The target is a bacterial DUF4258 domain-containing protein, or possibly one domain of it. Its site spans a helical stretch, several strands and nearby loops, and the design facing it is a helical minibinder of 94 residues.

Target sequence: MVVRFHPHAREKMAERGATEDEVSASVKQGERFPARFGRSGFRRNFPFDREWRGKHYKSKQVETYAVREGDEWLVITVITRYF

Starting binder: DLSEAFEEADRLFDLFFTASEADDEEILRILRENGIGMNPEQFFRFARRILRRMLREASSEDDDEDSRYLKVKASTSLDMLDDLERRFRRYFLQ

Every structure and outcome here is a computational prediction, with no assay behind it. Each mutant is compared with the parent sequence, meaning the best design so far, which stays in place unless a mutant replaces it. Substitutions are always in the binder, and target residues are marked as such.

## Mutant 1

Problem: Arg68, in the binder's fourth helix, forms a salt bridge with target Glu69 but lies near the like-charged target Arg4. Is Arg68→Tyr likely to gain or lose affinity?

Solution: It is likely to lose a great deal, and no reliable complex emerges. The salt bridge may matter more than relief from repulsion.

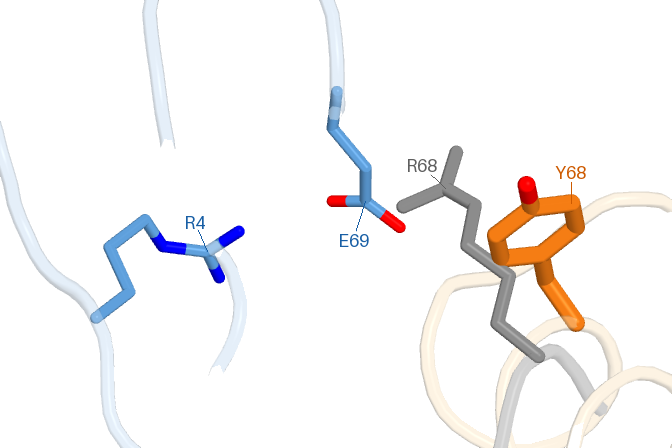
Arg68→Tyr beside target Arg4 and Glu69, with the old side chain gray, the new one orange and target residues blue. Throughout, dashed lines are the polar contacts of just the one model drawn; some don't hold up in repeat predictions, and the text doesn't count them.

## Mutant 2

Problem: Glu21, in the first helix, only grazes target Arg81. Does Glu21→Asp improve predicted affinity?

Solution: No, it stays about level. Asp21 makes a salt bridge with target Arg36, while binder Glu7 nears target Glu11, so attraction and repulsion may cancel.

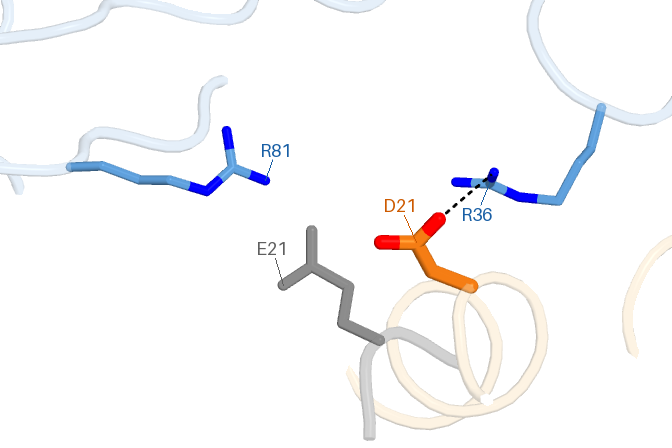
Glu21→Asp with target Arg36 and Arg81.

## Mutant 3

Problem: What is the binding outcome of Glu21→Thr, at that same light contact with target Arg81?

Solution: A large predicted reduction, with no dependable pose. Since Asp is tolerated, negative charge may matter here, though so faint a contact hardly explains the size of the loss.

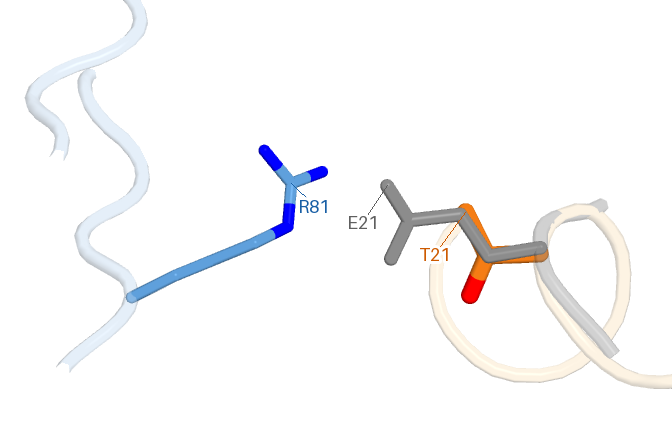
Glu21→Thr laid onto the parent's pose, with target Arg81.

## Mutant 4

Problem: Asp10 brushes target His8 and Lys12, Glu65 pairs with target Arg4, and Tyr69 rests on target His6, His8 and Ile76. Assess Asp10→Glu, Glu65→Leu and Tyr69→Trp together.

Solution: Affinity is likely to fall steeply, and the binder cannot be placed with confidence. Leucine cannot keep the salt bridge and tryptophan may crowd its neighbours, but neither is tested alone.

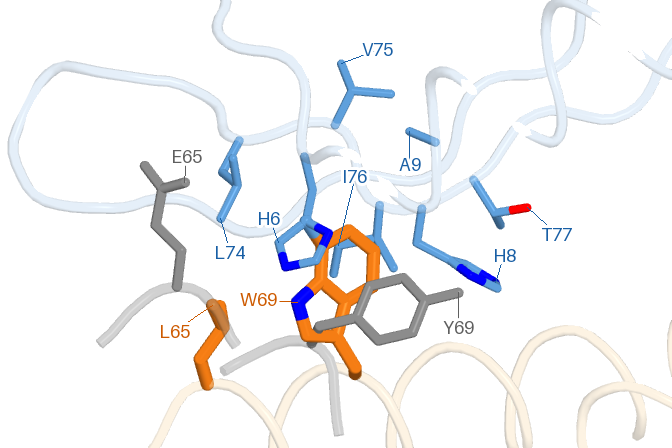
Tyr69→Trp and Glu65→Leu amid target residues including His6, His8, Leu74 and Ile76.

## Mutant 5

Problem: Glu65→Asp shortens the acid that pairs with target Arg4. Does modelled affinity improve?

Solution: Yes, and this becomes the parent sequence. Asp65 keeps the salt bridge, and both it and binder Arg68 now touch target Leu74. The snugger fit apparently outweighs Asp65's closeness to the like-charged target Glu69.

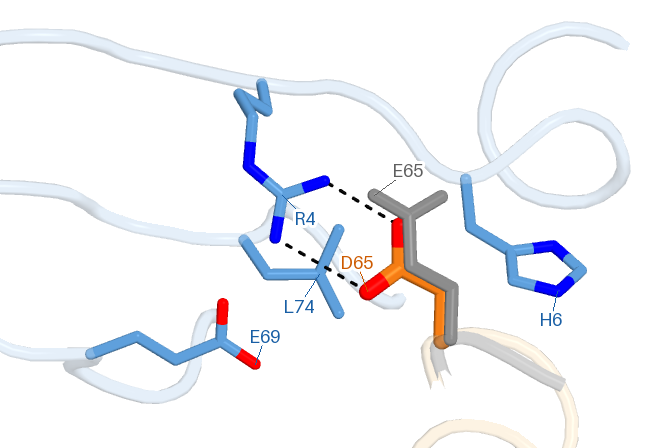
Glu65→Asp with target Arg4, His6, Glu69 and Leu74.

## Mutant 6

Problem: Arg68 meets target Glu69 and Leu74, Val72 lies on target Val67 and Ile76, and Met80 touches target Phe37. What comes of Arg68→Tyr, Val72→Thr and Met80→Val?

Solution: A large predicted reduction, with an uncertain pose. Tyr68 was already harmful alone and could be enough to explain it. Threonine also brings a hydroxyl to a nonpolar patch.

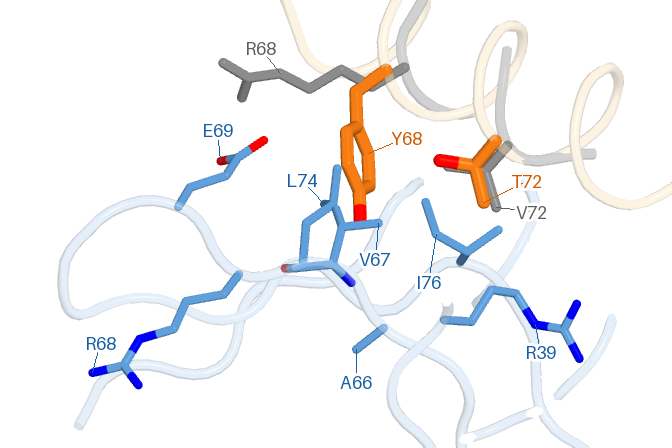
Arg68→Tyr and Val72→Thr laid onto the parent's pose, near target residues including Val67, Glu69, Leu74 and Ile76.

## Mutant 7

Problem: Phe17 leans on target Ile79, Asp65 pairs with target Arg4, and Lys73 lies along target Ile76. Are Phe17→Met, Asp65→His and Lys73→Leu likely to gain or lose affinity?

Solution: They are likely to lose heavily, leaving no trustworthy complex. Removing the acid at 65 is a plausible cause, though the three effects cannot be separated.

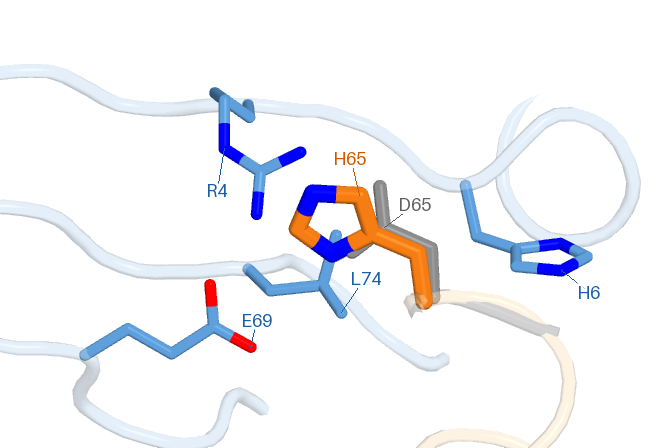
Asp65→His laid onto the parent's pose, with target Arg4, His6, Glu69 and Leu74.

## Mutant 8

Problem: Does Lys73→Gln, which neutralises the side chain lying on target Ile76, improve predicted affinity?

Solution: No, it drops. Gln73 hydrogen-bonds to target Thr77, but the binder shifts, losing its packing from Arg68 to target Leu74, Thr76 to target Arg39 and Asp79 to target Phe37. New contacts, including a salt bridge from Asp79 to target Arg36, seem not to compensate.

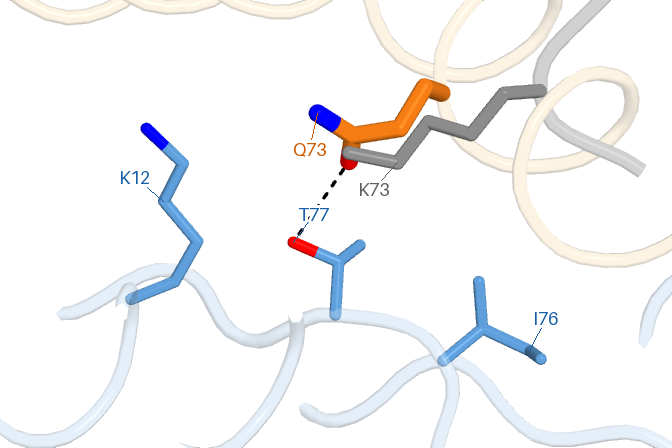
Lys73→Gln with target Lys12, Ile76 and Thr77.

## Mutant 9

Problem: Phe6 sits against target His6 and His8, Asp65 pairs with target Arg4, and Asp79 touches target Phe37. What is the outcome of Phe6→Glu, Asp65→Thr and Asp79→Thr?

Solution: Predicted binding is far weaker, and no convincing pose is found. Losing an aromatic contact and a salt bridge at once may be too much.

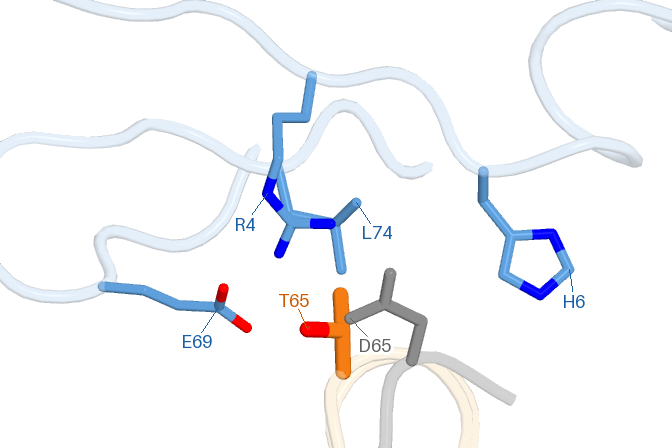
Asp65→Thr laid onto the parent's pose, with target Arg4, His6, Glu69 and Leu74.

## Mutant 10

Problem: Phe17 contacts target Ile79, Lys73 contacts target Ile76, and Arg52, in the third helix, has no lasting partner. Assess Phe17→Tyr, Arg52→Glu and Lys73→Gln.

Solution: Affinity is likely to fall. Tyr17 adds contact with target Arg16 and a hydrogen bond to the backbone of target Thr80, Gln73 bonds to target Thr77, and Glu52 stays unengaged. However, binder Asp79 and Met80 leave target Phe37. Gln73, unfavorable alone, may be responsible.

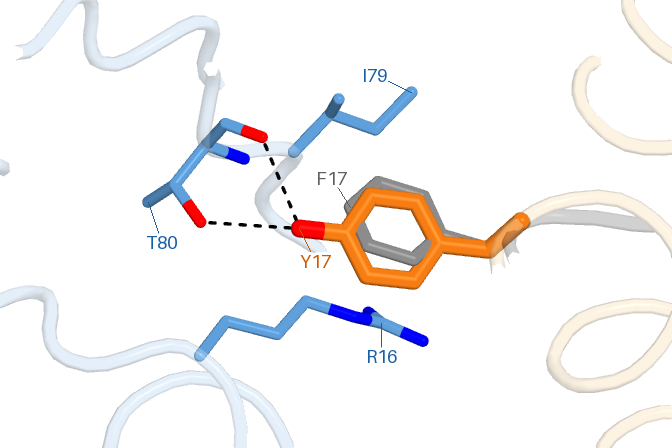
Phe17→Tyr with target Arg16, Ile79 and Thr80, the parent laid onto the new pose.

## Mutant 11

Problem: Asp65 engages target Arg4 and Leu74. Does Asp65→Thr alone improve computed affinity?

Solution: No, it declines. Thr65 merely skims the target, the salt bridge is gone, and binder Arg68 leaves target Leu74. This suggests that being small is not enough at 65 without the negative charge.

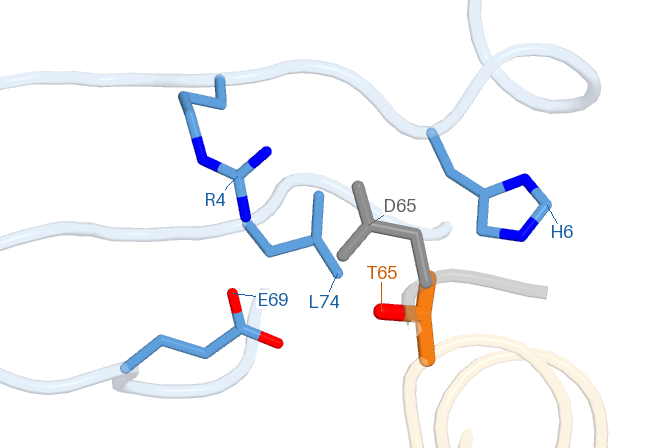
Asp65→Thr with target Arg4, His6, Glu69 and Leu74.

## Mutant 12

Problem: Phe13, in the first helix, rests on target Thr77. What is the binding outcome of Phe13→Asp?

Solution: A large predicted reduction, with no reliable placement. In this parent, a small acid apparently cannot make up for the ring's packing.

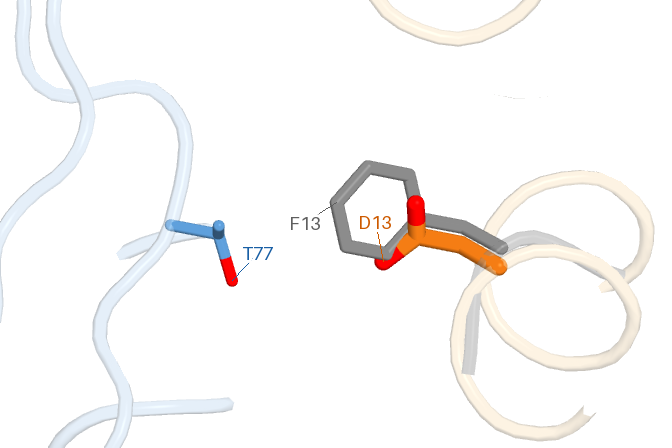
Phe13→Asp laid onto the parent's pose, with target Thr77.

## Mutant 13

Problem: Phe13 touches target Thr77, Lys73 touches target Ile76, and Ser75 has no steady partner. Are Phe13→Asp, Lys73→Gln and Ser75→Glu together likely to gain or lose affinity?

Solution: They are likely to gain, and all three enter the parent sequence. Asp13 forms salt bridges with target Lys12 and Arg16, Gln73 hydrogen-bonds to target Thr77, and Glu75 lies against target Phe37 and Arg39.

Asp13 and Gln73 were each harmful alone, so context matters. Perhaps removing Lys73's positive charge eases the approach to target Lys12 while Glu75 steadies the binder, but Glu75 is not tested separately.

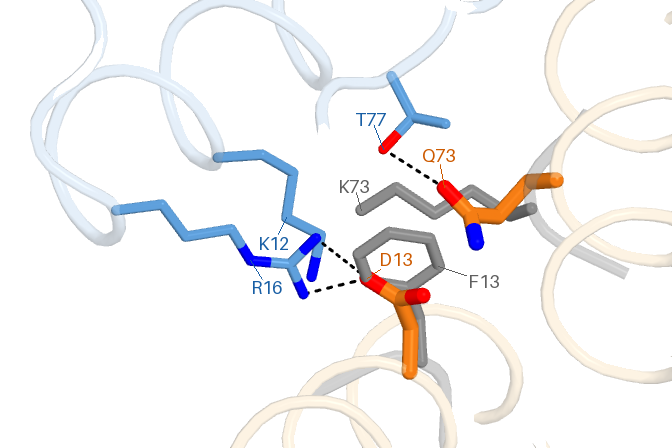
Phe13→Asp and Lys73→Gln with target Lys12, Arg16 and Thr77, the parent laid onto the new pose.

## Mutant 14

Problem: Ser20, in the first helix, makes no persistent target contact in this parent. Does Ser20→Tyr improve predicted affinity?

Solution: No, it drops sharply and the pose becomes uncertain. The contacts do not explain this, though the ring may simply lack room.

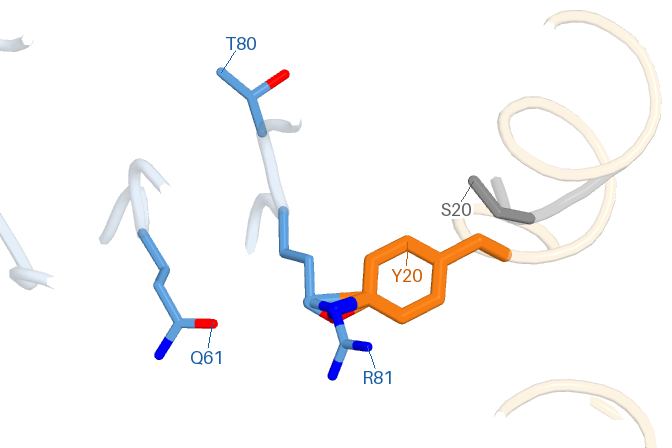
Ser20→Tyr with target Gln61, Thr80 and Arg81.

## Mutant 15

Problem: Arg52 still has no regular partner on the target. What comes of Arg52→Glu alone?

Solution: No meaningful shift is predicted, and the parent keeps Arg52. Glu52 is equally unengaged, which probably explains why reversing the charge matters so little.

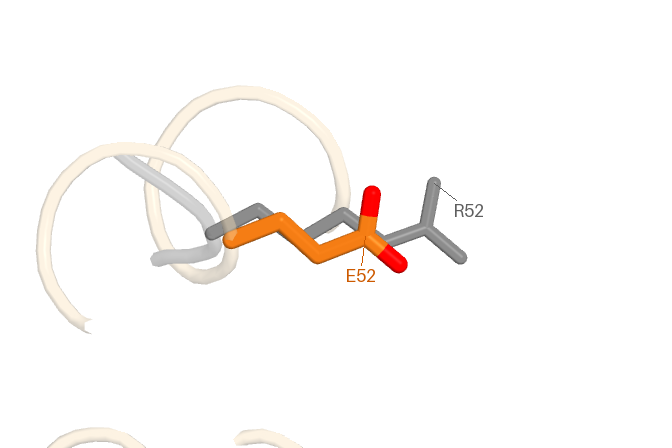
Arg52→Glu, with no target residue near enough to draw.

## Mutant 16

Problem: Asp13 pairs with target Lys12 and Arg16. Assess whether Asp13→Ser is likely to gain or lose affinity.

Solution: It is likely to lose greatly, with no credible complex. Serine offers neither aspartate's charge nor phenylalanine's packing surface, and this parent appears to depend on those salt bridges.

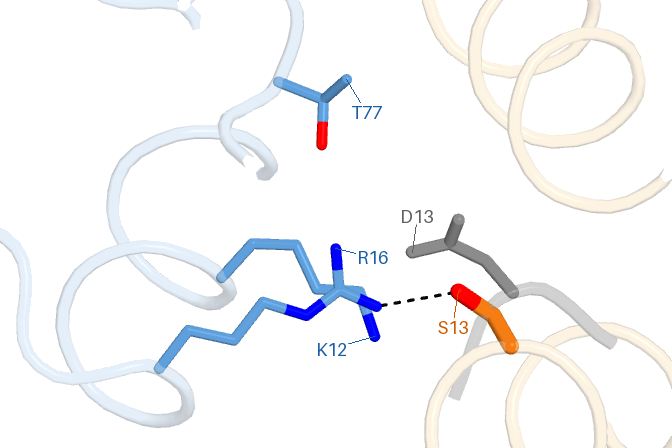
Asp13→Ser with target Lys12, Arg16 and Thr77.

## Mutant 17

Problem: Leu55, in the third helix, has no stable contact with the target. Does Leu55→Arg improve modelled affinity?

Solution: Yes, and Arg55 joins the parent sequence. It reaches target Phe37, while binder Asp79 gains packing with target Arg39. Arginine's length and flat, charged tip plausibly suit the aromatic ring.

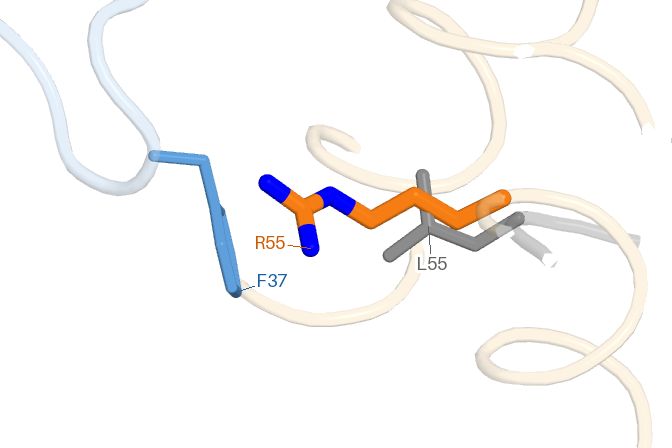
Leu55→Arg with target Phe37.

## Mutant 18

Problem: Phe6 touches target His8, and Met80 touches target Ile79. Thr76 hydrogen-bonds to target Arg39 and rests on target Tyr65 and Thr77. What is the outcome of Phe6→Ile, Thr76→Val and Met80→Leu?

Solution: A predicted improvement, and all three are carried forward. Each keeps its packing partners, and binder Tyr69 gains a hydrogen bond to target Lys12. Val76 gives up its bond to target Arg39, and the salt bridges from Asp79 to target Arg39 and Asp14 to target Lys12 go too. Better nonpolar fit may outweigh these losses, but no single substitution can be credited.

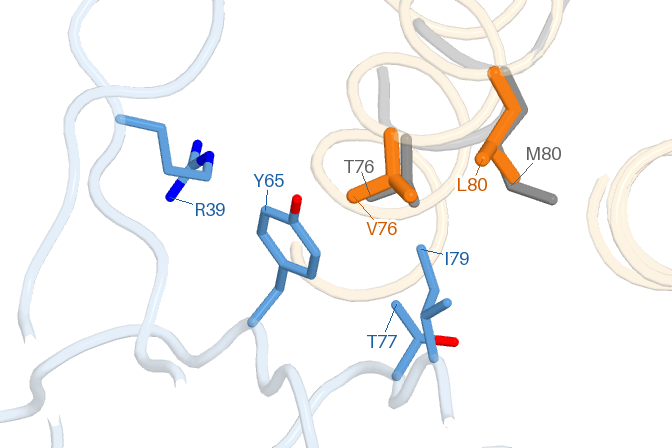
Thr76→Val and Met80→Leu with target Arg39, Tyr65, Thr77 and Ile79.

## Mutant 19

Problem: Val72 nestles against target Arg39 and Ile76. Is Val72→Glu likely to gain or lose affinity?

Solution: It is likely to lose a great deal, and the pose is unresolved. Even with an arginine nearby, burying a charge against isoleucine is probably too costly.

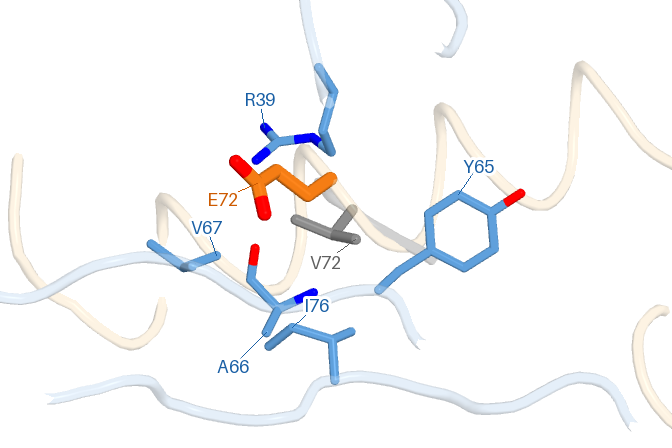
Val72→Glu laid onto the parent's pose, with target Arg39, Tyr65, Ala66, Val67 and Ile76.

## What the predictions favor

The best design is mutant 18, which carries Phe6→Ile, Phe13→Asp, Leu55→Arg, Glu65→Asp, Lys73→Gln, Ser75→Glu, Thr76→Val and Met80→Leu. It is predicted to bind far better than the starting design, with a confidently modelled interface.

Final binder: DLSEAIEEADRLDDLFFTASEADDEEILRILRENGIGMNPEQFFRFARRILRRMRREASSEDDDDDSRYLKVQAEVSLDLLDDLERRFRRYFLQ

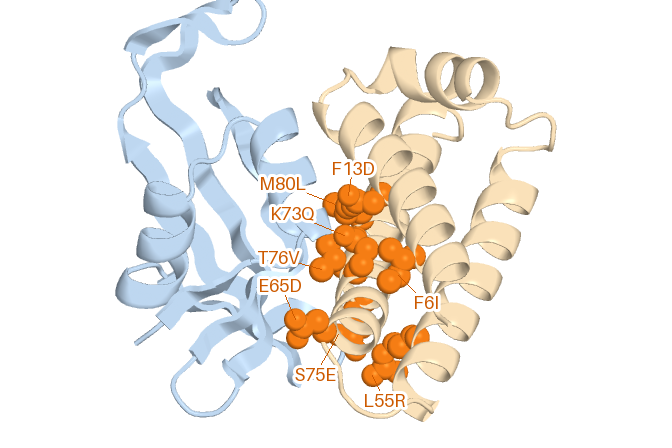
The final complex, with the target pale blue, the binder pale orange and side chains that differ from the start as orange spheres.

The predictions favor a nonpolar centre bordered by acids. In the binder's fourth helix, Tyr69, Val72, Val76 and Leu80 cover the target's strands around Tyr65, Ile76, Thr77 and Ile79. In the first helix, Ile6 meets target His8 and Phe17 rests on target Arg16 and Ile79.

Around these, the models prefer a short acid at 65 for target Arg4, arginine at 68 for target Glu69, and the long Arg55 for target Phe37. Asp13, facing target Lys12 and Arg16, is favored in company with Gln73 on target Thr77 and Glu75 by target Arg39. Asp79 and Asp82 pair with target Arg36, while position 52 appears tolerant.

The predictions weigh against removing the acids at 13, 21 or 65, placing tyrosine at 20 or 68, and putting an acid at 72. They also caution against introducing Asp13 or Gln73 alone, since a side chain's value here depends on the rest of the interface.